# Substitutions in a nanobody against a polyketide cyclase

The target was a polyketide cyclase from Rugosimonospora africana.

Target sequence: MMARFSNDLLIQRPVDAVFAYLSDLENLPRWNYAIRQTRRIGTGPIGVGTVYRQVRTLPHPMEESLEITEFAPNRRLVIHGGLGVFDGSLTYLLEPTNDATRLINEIELTGRGARGALAGIAKHSVKQAVAQNLEVLRNLLER

Starting nanobody, numbered sequentially along the chain: QVQLQESGGGLVQPGGSLRLSCAASGTPISNNVMGWYRQAPGKERELVASIHYNDITYYAESVEGRFTISRDNVKNTLYLQMNSLKPEDTAMYYCRDVDSESWGQGTQVTVSS

Every structure and binding outcome described here was computed, not measured.

## Contacts across the three CDR loops

The first mutant changed His52 to Phe and Ile56 to Tyr in the binder's CDR2. His52 had hydrogen-bonded to target Ser65 and Glu67, while Ile56 rested against target Gly81 and Asp87. Predicted affinity fell sharply, and no reliable complex emerged. Losing the histidine's hydrogen bonds may have contributed, but the two substitutions could not be judged separately.

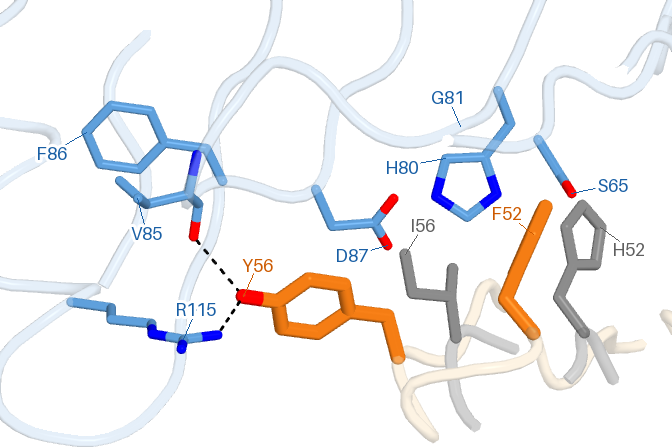
His52 to Phe and Ile56 to Tyr, with old side chains in gray, new ones in orange, and target residues including Ser65, His80 and Asp87 in blue. Here and below, any dashes link polar atoms that lie close in one sampled model; the text follows the consensus of the predictions, so the two can differ.

The next mutant combined Val33 to Tyr in CDR1 with Glu101 to Leu in CDR3. Val33 had touched target Val51, and Glu101 had lain against target Gly42 and hydrogen-bonded to Thr43. By the model, this mutant was far less likely to bind. Its placement was uncertain, and either crowding by tyrosine or leucine's lack of a hydrogen-bonding side chain could have been responsible.

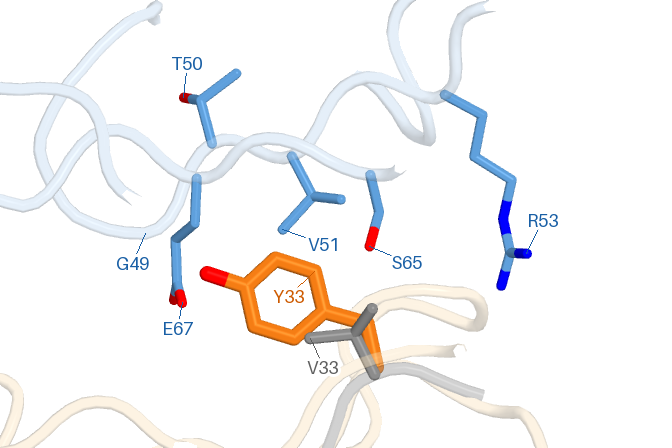
Val33 to Tyr, laid onto the parent's pose near target Val51, Arg53 and Glu67.

Tyr53 to Ser shortened a CDR2 side chain that had leaned on target Arg53. Predicted affinity rose, and this mutant became the parent sequence. Serine only grazed Arg53, so the ring was apparently dispensable, although the contacts did not explain the gain.

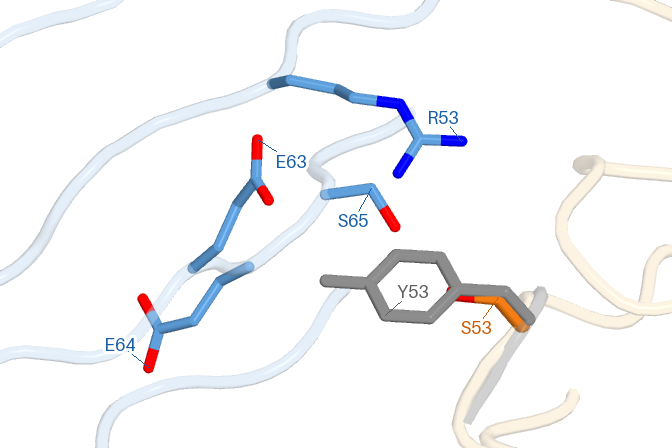
Tyr53 to Ser beside target Arg53, Glu63, Glu64 and Ser65.

In CDR1, Asn32 to Leu replaced a residue in only marginal contact with target Arg53. The mutant was predicted to bind much worse and had no well-defined binding position. Asparagine may have supported the loop's shape in a way that leucine could not.

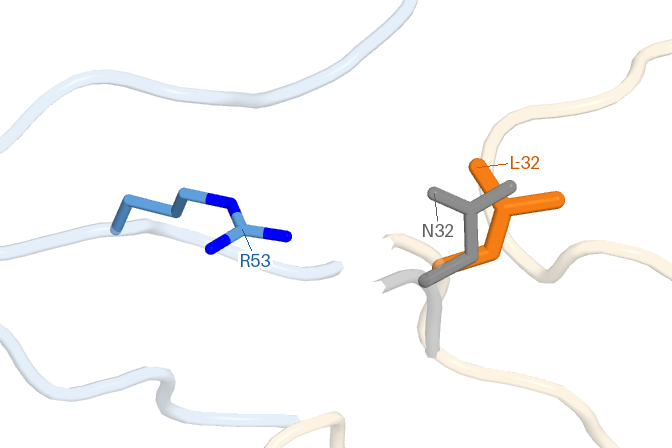
Asn32 to Leu, superimposed on the parent's pose near target Arg53.

## CDR2 and the neighboring CDR1

His52 to Phe and Ile56 to Tyr were then applied to the parent sequence carrying Ser53. Histidine still bonded to target Ser65 and Glu67, and isoleucine still met Gly81 and Asp87. Predicted affinity again dropped steeply, with no dependable complex. Serine at binder position 53 evidently did not suffice to accommodate the pair.

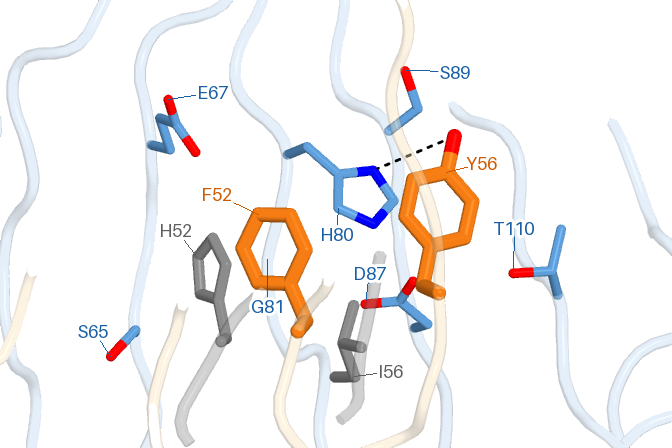
His52 to Phe and Ile56 to Tyr near target Ser65, Glu67, His80 and Asp87.

Asn31 to Asp put a negative charge on a CDR1 residue whose backbone hydrogen-bonded to target Arg53. The model made this mutant less likely to bind. The backbone bond survived and no salt bridge appeared, so the contacts offered no clear cause.

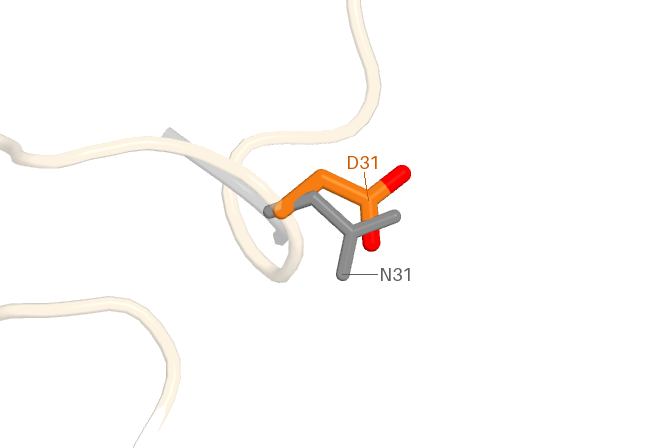
Asn31 to Asp, with no target residue close enough to be drawn.

His52 to Phe was next made alone, removing the binder's polar ring from beside target Ser65 and Glu67. Predicted binding was far worse, and the nanobody could not be placed with confidence. In this parent sequence, phenylalanine apparently could not make up for the lost hydrogen bonds.

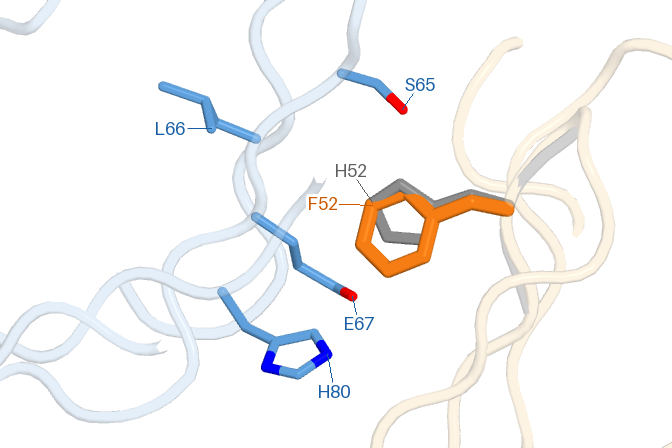
His52 to Phe, laid onto the parent's pose beside target Ser65, Leu66, Glu67 and His80.

Another CDR2 mutant paired Ile56 to Pro with Tyr58 to Asn. Ile56 had contacted target Gly81 and Asp87, and Tyr58 had lain against Thr69 and His80. A large fall in predicted affinity followed, without a trustworthy structure of the complex. Proline may have distorted the backbone, or asparagine may have covered too little of the surface left by the ring.

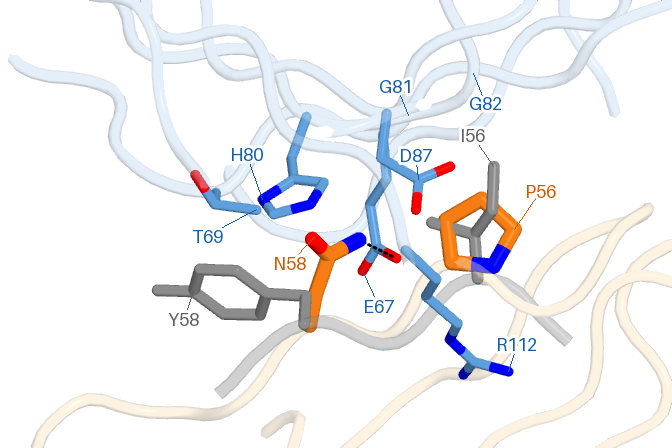
Ile56 to Pro and Tyr58 to Asn near target Thr69, His80, Gly81 and Asp87.

## Around target Val51, Arg53 and Ser65

Val98 to Ala trimmed a CDR3 residue that sat against target Val51. This mutant was predicted to bind better and became the parent sequence, now carrying Ser53 and Ala98. Alanine kept the Val51 contact, while binder Ile56 lost its contact with target Gly81. That change in another loop suggested that the smaller side chain let the nanobody settle a little differently.

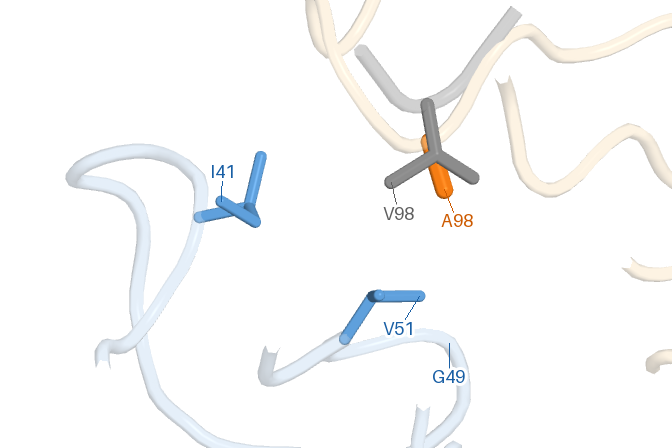
Val98 to Ala beside target Ile41, Gly49 and Val51.

On this parent sequence, His52 to Phe once more removed the binder side chain bonded to target Ser65 and Glu67. Predicted affinity was essentially unchanged, and the substitution was not kept. The phenyl ring nestled against target Ser65, Leu66, Glu67, His80 and Gly81. With Ala98 present, this broader packing seemed to offset the missing hydrogen bonds.

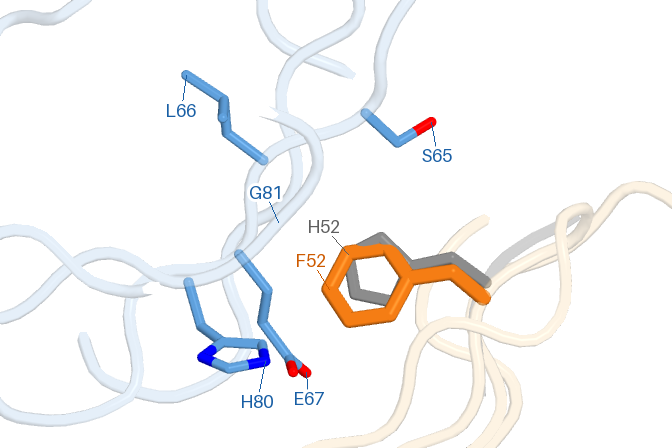
His52 to Phe among target Ser65, Leu66, Glu67, His80 and Gly81.

Val33 to Asn made the CDR1 residue facing target Val51 polar. The mutant was much less likely to bind, by the model. Asparagine still reached Val51, but binder His52 lost its hold on target Ser65 and touched His80 instead, and binder Arg96 lost its hydrogen bond to the backbone of target Gly49. An amide against a hydrophobic side chain probably unsettled the wider interface.

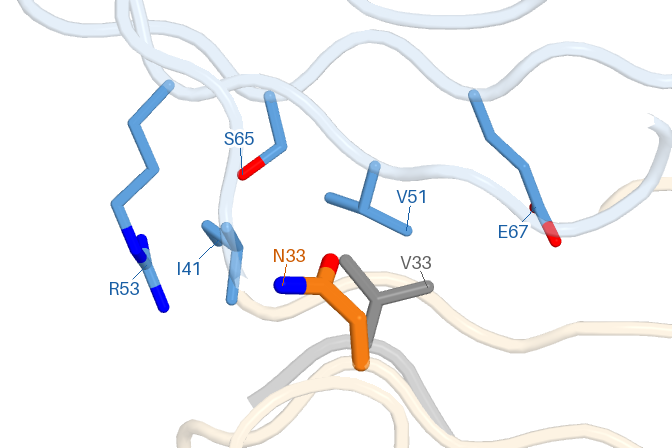
Val33 to Asn near target Val51, Arg53, Ser65 and Glu67.

Asp99 to Glu lengthened the CDR3 side chain that formed a salt bridge with target Arg53. Predicted binding stayed about level, and the parent sequence was retained. Glutamate made the same bridge, suggesting that charge mattered more here than length.

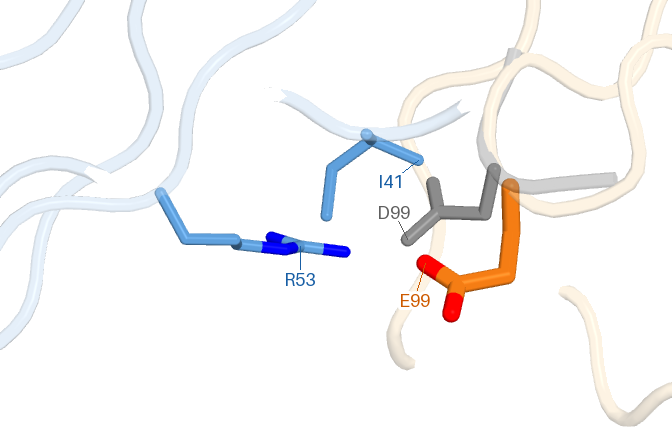
Asp99 to Glu beside target Ile41 and Arg53.

Asn31 to Asp, at the binder's backbone contact with target Arg53, was repeated with Ala98 present. This time predicted affinity hardly moved, and Asn31 stayed. The backbone bond persisted, as it needed no particular side chain, but the contacts did not show why the earlier penalty had disappeared.

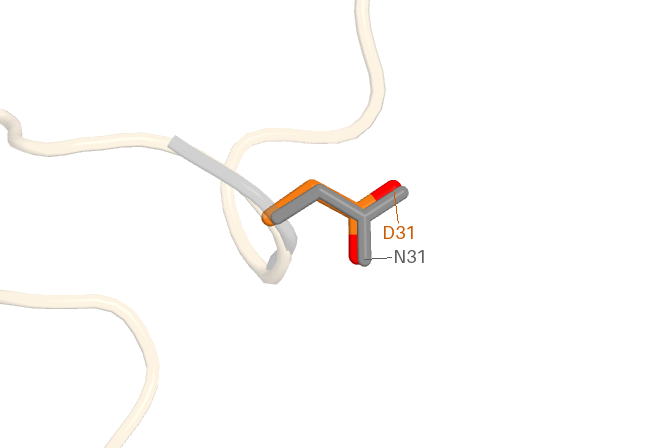
Asn31 to Asp, with no target residue near enough to appear.

## The patches at target His80 and Arg53

His52 to Trp placed a double ring where the binder's histidine had bonded to target Ser65 and Glu67. The mutant was predicted to bind far worse, and no convincing complex formed. Since the same parent sequence had tolerated phenylalanine, tryptophan was probably too bulky.

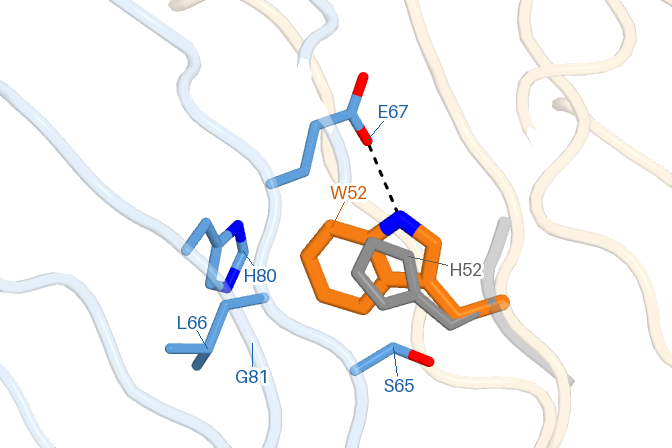
His52 to Trp near target Ser65, Leu66, Glu67, His80 and Gly81.

His52 to Phe and Ile56 to Tyr were then combined with Ser53 and Ala98. Binder His52 had bonded to target Ser65 and Glu67, and Ile56 by now touched target His80 and Asp87. Predicted affinity rose, making this mutant the parent sequence.

Phe52 packed as it had alone, while Tyr56 spread over target His80, Gly81, Asp87 and Gly88 and hydrogen-bonded to the Gly88 backbone. Binder Asn54 gained a hydrogen bond to target Asp87, and binder Thr57 lost its backbone bond to His80. Because Phe52 alone had been neutral, the gain likely came from adding Tyr56, whose flat ring and hydroxyl could exploit the backbone exposed at the glycines. The same pair had fared badly with Val98, so its benefit appeared to depend on Ala98.

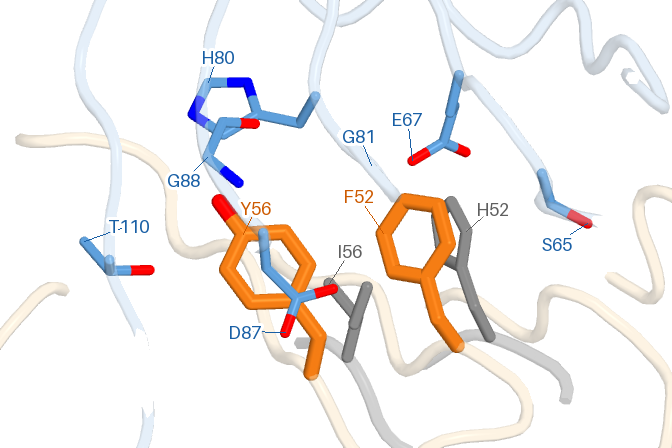
His52 to Phe and Ile56 to Tyr near target Glu67, His80, Gly81, Asp87 and Gly88.

Asp99 to Lys reversed the charge of a CDR3 residue that touched target Ile41 and paired with Arg53. Predicted affinity fell a long way, and Asp99 was retained. Lysine kept the Ile41 contact but lost the salt bridge, and binder Phe52 no longer reached target Leu66. Replacing an attraction to Arg53 with a repulsion was the likely cause.

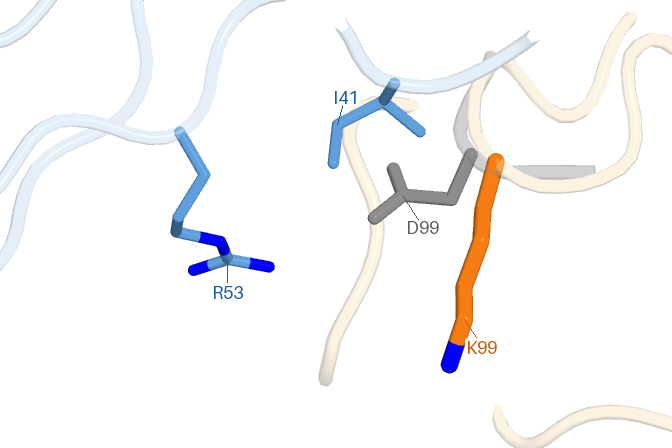
Asp99 to Lys beside target Ile41 and Arg53.

## The whole interface

The best design carried His52 to Phe, Tyr53 to Ser, Ile56 to Tyr and Val98 to Ala. It was predicted to bind far better than the starting nanobody, with a confidently modelled interface.

Its sequence: QVQLQESGGGLVQPGGSLRLSCAASGTPISNNVMGWYRQAPGKERELVASIFSNDYTYYAESVEGRFTISRDNVKNTLYLQMNSLKPEDTAMYYCRDADSESWGQGTQVTVSS

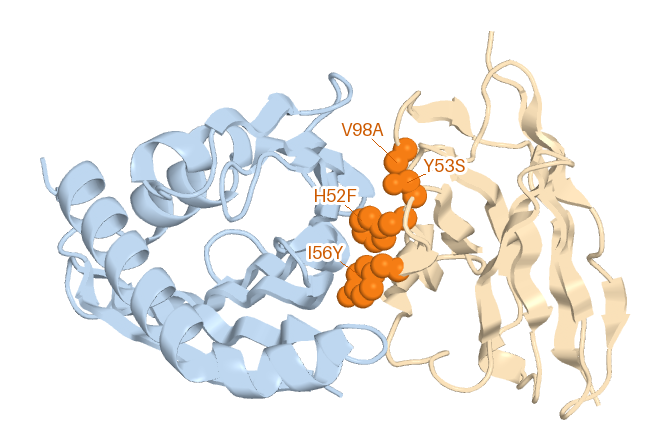
The final complex, with the target in pale blue, the binder in pale orange and the substituted side chains as orange spheres.

The predictions favored a binder that laid aromatic rings around target His80: Phe52 toward Ser65 through Glu67, Tyr56 toward Gly88, and the original Tyr58 toward Thr69. Against target Val51 they favored small hydrophobic residues, Val33 and Ala98, and opposite target Arg53 an acidic residue at binder position 99, either Asp or Glu. Serine was preferred to tyrosine at binder position 53. Hydrogen bonds from binder Ser50, Asn54, Arg96 and Glu101 rounded out the modelled interface, although none of these residues was substituted alone.

The predictions argued against lysine at binder position 99, tryptophan at 52, asparagine at 33 and leucine at 32, and showed no benefit from aspartate at 31. They favored the Phe52 and Tyr56 pair only once position 98 had been trimmed to alanine.